A nanobody against a Crp/Fnr family transcriptional regulator

A proline near the start of a helix sits in the middle of this site, with the target's N-terminal strand to one side and a second helix to the other. The target is a Crp/Fnr family transcriptional regulator from Gammaproteobacteria, and the binder is a nanobody, numbered sequentially rather than by an antibody scheme. However reasonable they look, the structures and binding effects here are computed, not measured.

Target sequence: MSNTHTYPTEASILQLLTPPQRNLLEAKSHQINLNCHEYLFEKGDSADHVYRVNKGKVTLSRLMPNGEQKVFKVFLAGGVIAEMAVFMQPREYPMSAHVDQETTLTAYSYASFKALFISNPELSLQVISFISNRVGQLMNSLDMLTQVNANQRLVMHFADIYSKQKRSGNRFTLPNTKKVLASQLGITPETLSRLFKKLKYNGLITESGACITIPDFKCLCREVDLVPSIFKSAH

Starting nanobody: EVQLVESGGGLVQPGGSLTLSCAASGFTFSSNIMAWYRQAPGKKRELVAFISPGGFSAYMDSVKGRFTISRDNAKNSVYLQMNSLRAEDTAVYYCAAYDPRRRRDSWGQGTLVTVSS

Predicted starting complex, target first:
């Protein structure tokens, strides 16, 4: 009766395994020791193993066209490396992994993972869910960094201010200076000035002090390729 | 309220056979991974075999080909058929249940298996 407890979680694909599944995987694992400047694997190598860092650290990098190594991620003790590469087609490492200090790792074979996942549909579904969530996170990050242009960022920012002020008209007040606004949008004050000028010239906004008036929300949104529903109205 | 009760342990000669049973209550048996572990004197408890809800079974190399794990969801029971027993199989054998959704494990009290002339 006192022999029931909760077993711990890990922040990796290994967290999906129950203790007996983990015990089986660990029993088939082996240890790898690397010295400074050694490679664990190189881009394009057959992805025959997933690795866990026991001591030290591993650096993932890619050789750029200009000959420089670009670091994408560093794994410290407890980090799990290449957990998705073993499921890819072709099954190859997408980046190189090297160490800059003495590092020990546990290696888990693709064959061991395959045996567990193929025979356990519930576990396979959990892997699909785990990967799907990671894709969703990357898509959100990409949208925030690369897909929204300066015009769209400005108009989206206007929509955010408008919603927070809970106005029912076509006006709102800028809460900050244009210098601060430019910084918030990741553009220069000169670029922001040009955007305001263009929007005013085209009749899409008017400006009186800090007060911005948008005569037609649909027209403004259409001009920058956004949906009008980003401007929520009390009515 | 979770109970796992092992039975079927005893003394057996090398090369003999033995069937262990584990009766479970107090949880949804059919959704749990069931496992047998063993602990020999002076050694750490080690996995012997496990069986998933869907019937997938796996064995440690030391027992593969000699032991068979099975489950009967209607009887809330898991079994370990042990054939070609060896002296090194002497241990206390434990039944364990794992609920992966709740990340919960539960353990029985163990049953002693002695393989000796």
């Amino acid at each position: 009766m006192s022999n029931t407890h909760t077993y711990p979680t890990e922040a990796s694909i290994l967290q999906l395994l129950t203790p007996p599944q983990r015990n089986l995987l660990e029993a088939k694992s082996h240890q790898i020791n690397l010295n400074c400047h050694e490679y664990l694997f190189e881009k394009g190598d057959s992805a025959d193993h997933v690795y866990r860092v026991n001591k030290g650290k591993v650096t993932l990098s890619r050789l750029m066209p200009n000959g420089e190594q670009k670091v994408f991620k560093v794994f410290l003790a407890g980090g799990v490396i290449a957990e998705m590469a073993v499921f890819m087609q072709p099954r190859e490492y997408p980046m190189s992994a090297h160490v800059d200090q003495e590092t020990t790792l546990t290696a888990y074979s693709y064959a061991s993972f395959k045996a567990l996942f193929i025979s356990n549909p519930e576990l396979s579904l959990q892997v699909i869910s785990f990967i799907s969530n990671r894709v969703g996170q990357l898509m959100n990050s990409l949208d925030m960094l690369t897909q929204v242009n300066a015009n769209q960022r400005l108009v989206m920012h206007f929509a955010d201010i408008y919603s927070k002020q809970k106005r029912s008209g076509n006006r709102f007040t800028l809460p900050n200076t244009k210098k601060v606004l430019a910084s918030q949008l990741g553009i220069t004050p000169e670029t922001l000035s040009r955007l305001f000028k263009k929007l005013k010239y085209n009749g899409l906004i008017t400006e009186s002090g800090a007060c911005i008036t948008i005569p037609d929300f649909k027209c403004l949104c259409r001009e920058v390729d956004l949906v009008p529903s980003i401007f929520k109205s009390a009515h | 309220e979770v109970q796992l009760v092992e039975s079927g342990g005893g003394l057996v000669q090398p090369g003999g056979s033995l069937t262990l049973s584990c009766a479970a209550s107090g949880f949804t048996f059919s959704s749990n991974i069931m496992a047998w572990y063993r602990q020999a004197p002076g050694k750490k408890r080690e996995l012997v075999a496990f069986i998933s809800p869907g019937g997938f079974s796996a064995y440690m190399d030391s027992v593969k080909g000699r032991f068979t794990i099975s489950r009967d969801n209607a009887k809330n029971s898991v079994y370990l058929q042990m054939n070609s027993l060896r002296a090194e199989d002497t241990a206390v054998y434990y039944c364990a249940a794992y609920d992966p959704r709740r990340r919960r494990d539960s353990w029985g009290q163990g049953t002693l298996v002695t393989v000796s002339s």

That proline is target P20, and binder residues A35, L47, F50 and Y98 gather around it. CDR3 and the following framework run along the target's strand, with binder R103, D105 and W107 making backbone hydrogen bonds to target Y7, H5 and N3, respectively. Each mutant is made from, and compared with, the best design so far, the incumbent.

The first mutant, D99I/S106N, is computed to be strongly unfavorable. In the incumbent's CDR3, D99 only grazes target Y7, while S106 hydrogen-bonds to target T4. The mutant has no reliable pose from which to read new contacts. A longer asparagine may misplace the hydrogen bond, or isoleucine may distort the loop, but the two effects cannot be separated.

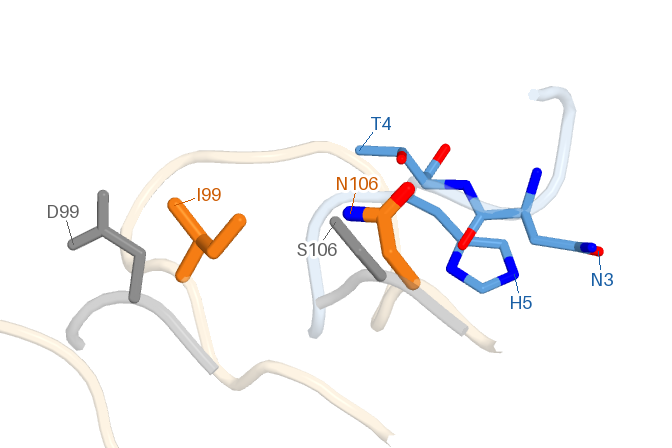
D99I/S106N is overlaid on the incumbent's pose near target N3, T4 and H5, with old side chains gray, new ones orange and target residues blue. Dashes in these pictures mark polar contacts in a single prediction; the text counts only contacts that most of the models share.

F50Y/D105T underperforms in silico. F50, in CDR2, lies against target P20, Q21 and L24, and binder D105 hydrogen-bonds to target H5 and rests on Y7. The new complex is uncertain. Tyrosine would bring a hydroxyl to a largely nonpolar patch, and threonine removes a carboxylate beside the strand, so either could be responsible.

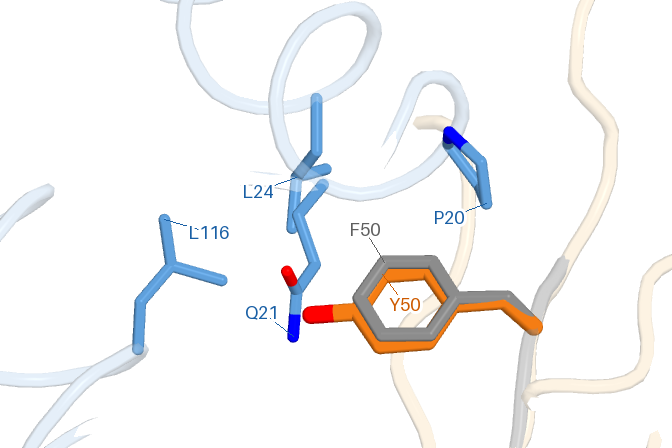
F50Y is superimposed on the incumbent's pose beside target P20, Q21 and L24.

F50W, on its own, underperforms by a wide margin in silico. Tryptophan keeps the position aromatic, yet the model no longer places the nanobody with confidence. The space that phenylalanine fills against target P20, Q21 and L24 is probably the wrong shape for the larger indole.

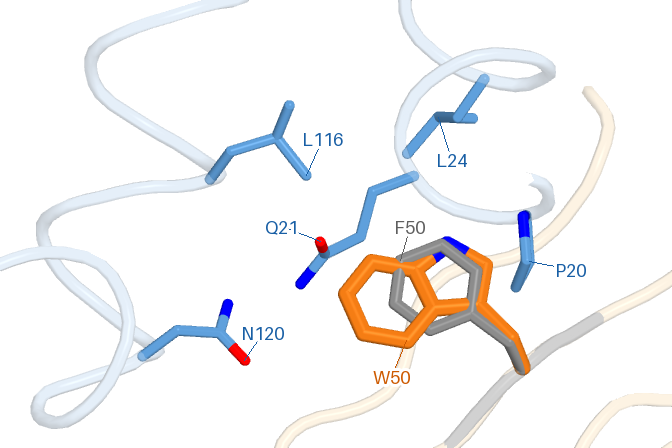
F50W is shown in the incumbent's pose with target P20, Q21, L24, L116 and N120.

The computed effect of S52K/R104E is very unfavorable. Binder S52, in CDR2, just reaches target N120, and binder R104 lies against target T4. One substitution puts a long cation in place of a small side chain, and the other reverses a charge along the paired strand. With no dependable structure for the pair, the cause stays open.

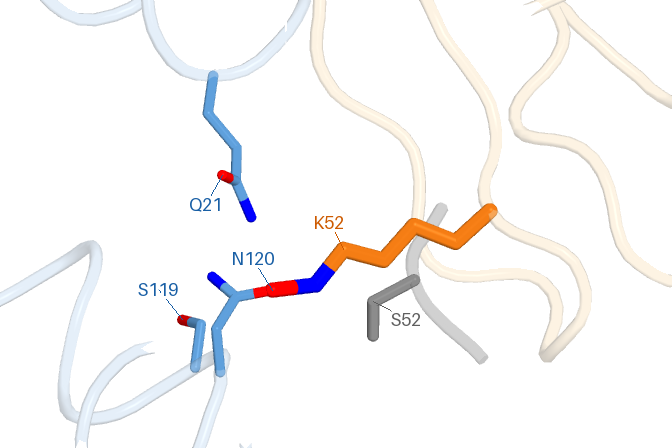
S52K is shown with target Q21, S119 and N120.

I33K is computed to be highly unfavorable. This CDR1 isoleucine sits against target T18, just ahead of the helix carrying P20. No clear binding mode emerges for the lysine mutant, but trading a branched hydrocarbon for a flexible, charged chain plausibly loosens the packing and partly buries a charge.

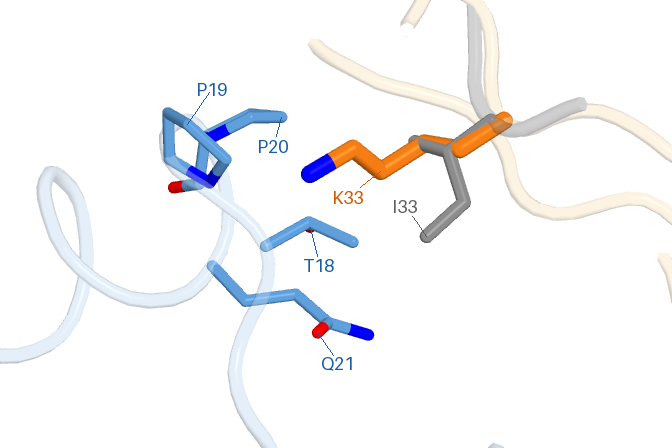
I33K is overlaid on the incumbent's pose next to target T18, P19, P20 and Q21.

With R104K/D105Y, the nanobody underperforms severely in silico. These neighbors in CDR3 originally meet target T4, H5 and Y7, and where their replacements sit is unresolved. Lysine retains the positive charge, whereas tyrosine replaces a small acid with a bulky ring, making it the likelier culprit on chemical grounds.

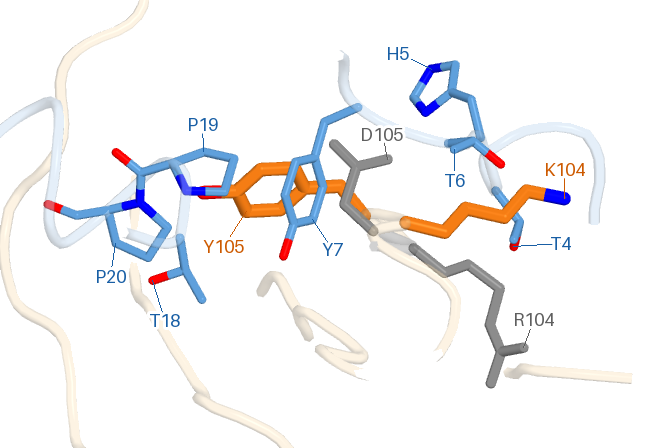
R104K/D105Y is placed in the incumbent's pose along target T4, H5, T6 and Y7.

D105Y alone is also computed to be strongly unfavorable, so it suffices for a large loss without R104K. The aspartate pairs with target H5 through the backbone and makes a further hydrogen bond to the same residue. Tyrosine could in principle keep the backbone pairing, but it yields no trustworthy pose, suggesting that side-chain size or charge matters here.

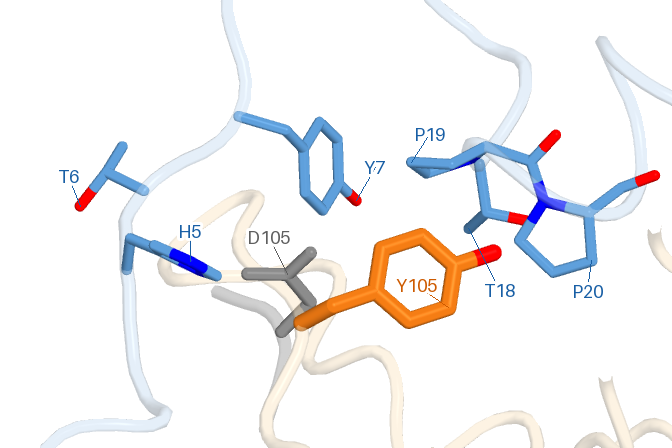
D105Y is superimposed on the incumbent's pose with target H5, Y7, T18 and P19.

In silico, F50L greatly underperforms the incumbent. Leucine is hydrophobic, but it probably cannot cover target P20, Q21 and L24 as a flat ring does, and the modelled complex is poorly defined. Since a smaller and a larger side chain both lose, this position seems to depend on the shape of phenylalanine.

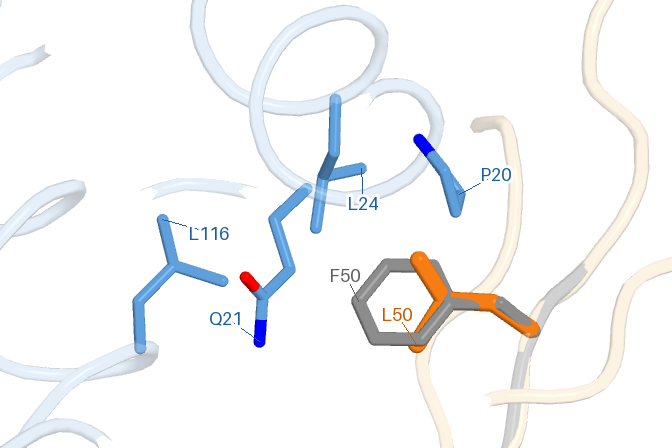
F50L is shown in the incumbent's pose against target P20, Q21, L24 and L116.

Y98R is computed to be very unfavorable. In CDR3, the tyrosine ring lies across target T18, P19 and P20, and proline rings make good partners for an aromatic face. Arginine, for which there is no settled pose, would give up that face and bring a charge to a mostly nonpolar surface.

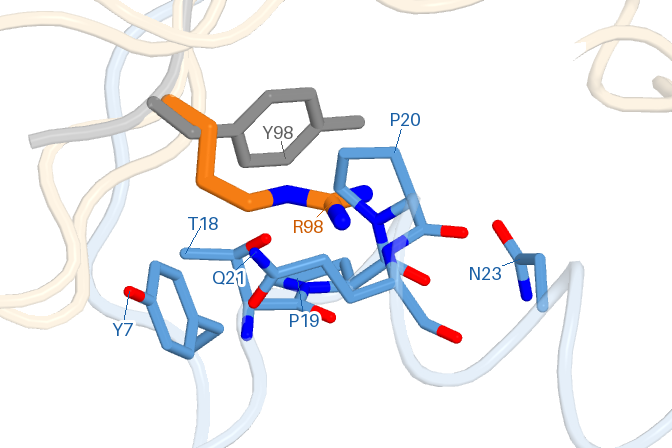
Y98R is overlaid on the incumbent's pose near target Y7, T18, P19 and P20.

Y98F outperforms by a wide margin in silico and becomes the incumbent. Phenylalanine covers the same target residues, T18, P19 and P20, and elsewhere binder R104 gains packing against target T6. Those contacts hardly explain so large an effect. One reading, consistent with Y98R, is that this spot suits a ring but penalizes polar groups, so that burying the hydroxyl carries a cost.

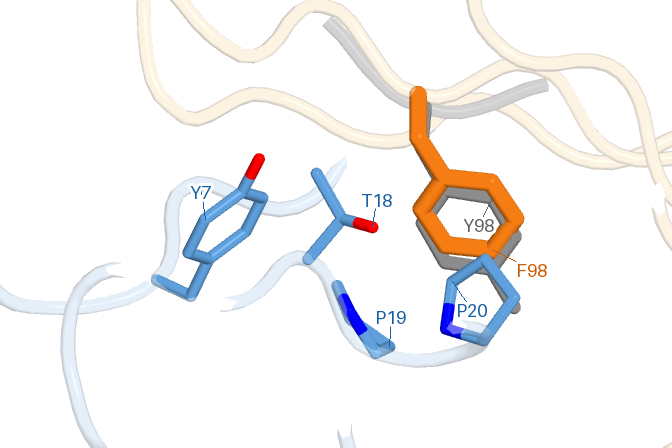
Y98F is shown with target Y7, T18, P19 and P20.

On the Y98F background, S52R/P100Y is computed to be sharply unfavorable. Binder S52 brushes target S119 and N120, while P100, in CDR3, lightly touches target Y7, T18 and Q126. The mutant cannot be placed reliably. Light contact need not mean room for a large side chain, and losing proline may also loosen the loop, though neither idea is tested separately.

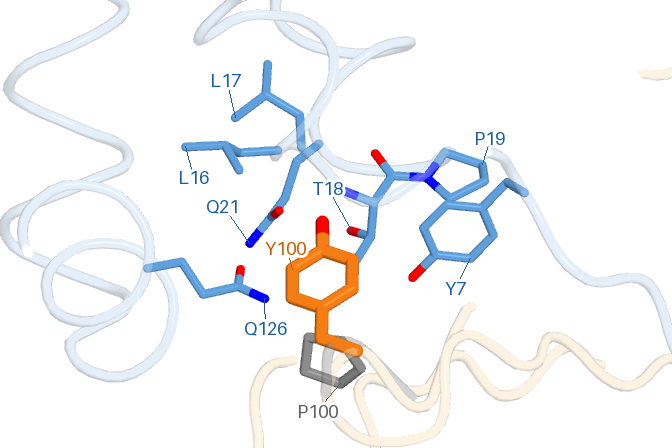
P100Y is placed in the incumbent's pose among target Y7, L17, T18 and Q126.

F50L/S106R underperforms heavily in silico. It removes both the ring lying on target P20, Q21 and L24 and the serine that hydrogen-bonds to target T4, leaving no convincing pose. F50L is already costly by itself in the starting design, so this says little about S106R.

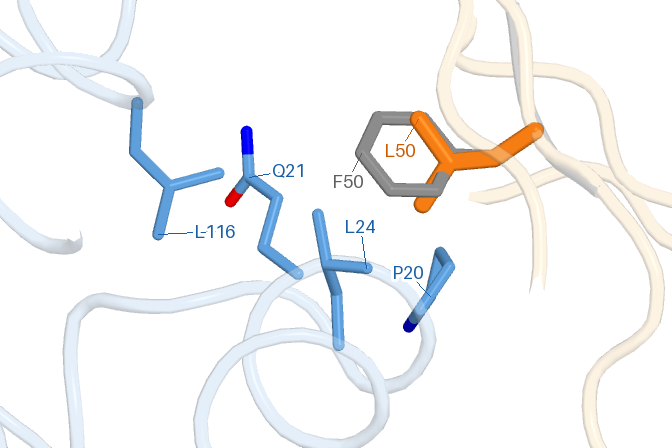
F50L is superimposed on the incumbent's pose with target P20, Q21, L24 and L116.

The pair D99I/D105N is computed to be highly unfavorable. In this incumbent, binder D99 makes a backbone hydrogen bond to target Y7, and binder D105 pairs with and leans on target H5. The new contacts are uncertain. Asparagine nearly preserves aspartate's shape, but removing both acids from an arginine-rich loop may change its conformation. D99I has now appeared in two losing mutants, in neither of them alone.

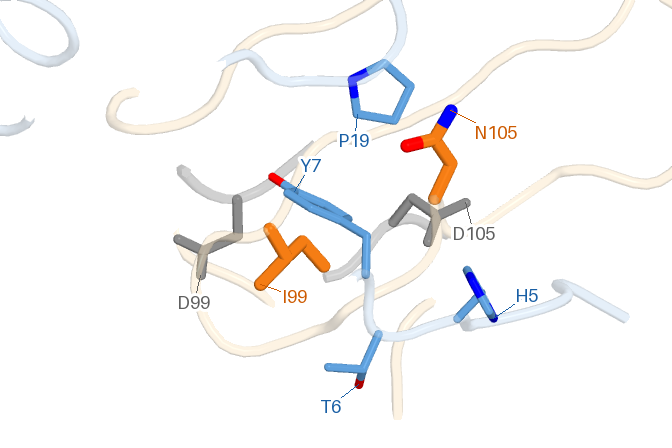
D99I/D105N is overlaid on the incumbent's pose beside target H5, T6, Y7 and P19.

S52H/R103L greatly underperforms in silico. Binder R103 pairs with and lies along target Y7, and hydrogen-bonds to target T9 and the backbone of Q15, linking the strand to a nearby helical turn. A leucine side chain cannot make such bonds. That is a plausible cause, but the pose is undetermined, and histidine could also crowd target S119 and N120, which serine only skims.

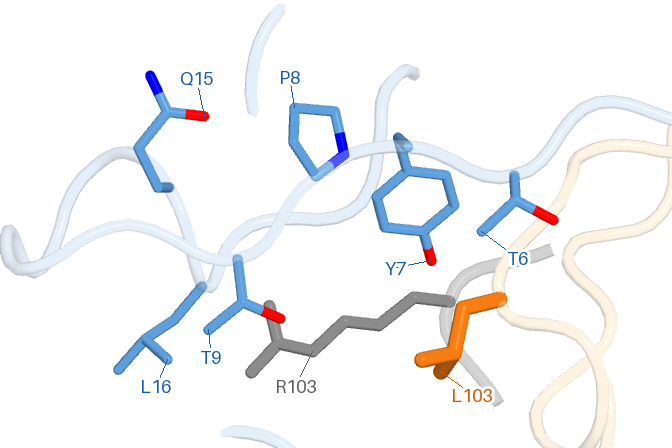
R103L is shown in the incumbent's pose with target Y7, T9, Q15 and L16.

F56G/A58M is computed to be favorable and is carried forward. Both positions are in CDR2. Glycine gives up most of the phenylalanine's contact with target S119, but where alanine scarcely reaches target L24, methionine lies against L24, A115, L116 and S119. Its flexible, nonpolar chain seems well suited to spanning the two helices. Binder L47 also gains target L24, and binder S52 now hydrogen-bonds to the backbone of target S119 and rests against N120. Removing the ring may let the loop settle closer, so the credit belongs to the pair.

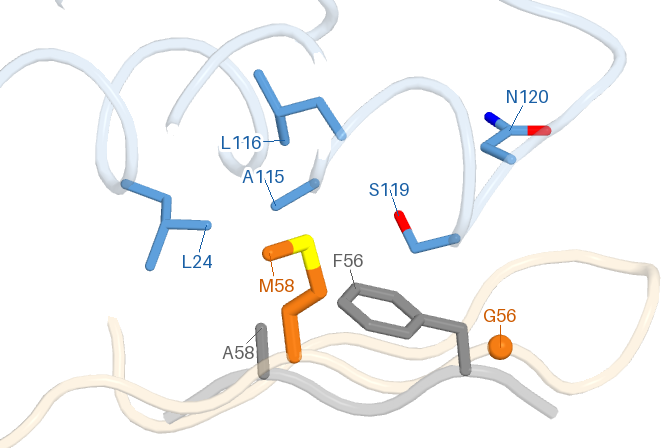
F56G/A58M is shown with target L24, A115, L116, S119 and N120.

The best design of the series is F56G/A58M/Y98F, which far outperforms the starting nanobody in silico and has a confidently predicted interface.

Final nanobody: EVQLVESGGGLVQPGGSLTLSCAASGFTFSSNIMAWYRQAPGKKRELVAFISPGGGSMYMDSVKGRFTISRDNAKNSVYLQMNSLRAEDTAVYYCAAFDPRRRRDSWGQGTLVTVSS

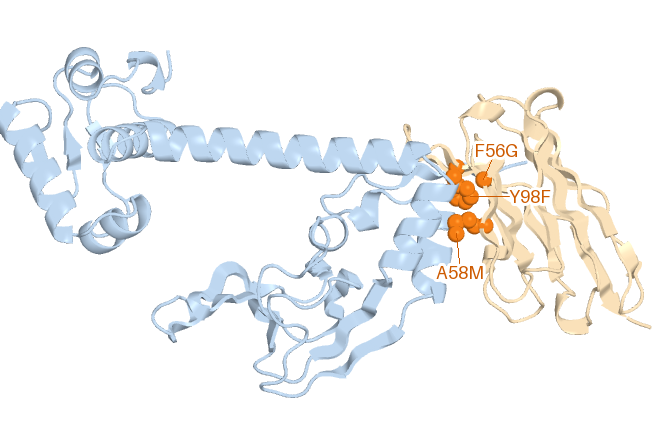
The whole final complex is shown with the target pale blue, the binder pale orange and the substituted positions 56, 58 and 98 as orange spheres.

The predictions favor a close, nonpolar fit around target P19, P20 and L24. On the binder, that means phenylalanine at 98 over tyrosine or arginine, phenylalanine at 50 over leucine or tryptophan, and isoleucine at 33 over lysine. Toward target A115, L116 and S119, they favor methionine at 58 together with glycine at 56. The small S52 fits alongside, and every mutant that enlarges it loses, though always with a second substitution present.

Along the target's N-terminal strand, the predictions favor keeping the backbone pairing of binder R103, D105 and W107, with a small acid at 105 rather than tyrosine. The case for retaining the side chains of D99, P100, R103, R104 and S106 rests on double mutants, and the final model's salt bridges, from binder D61 to target K28 and binder R101 to target E122, are untested. The changes to avoid are charged or hydroxyl groups against the target's prolines, a different shape at binder position 50, and bulk at position 105.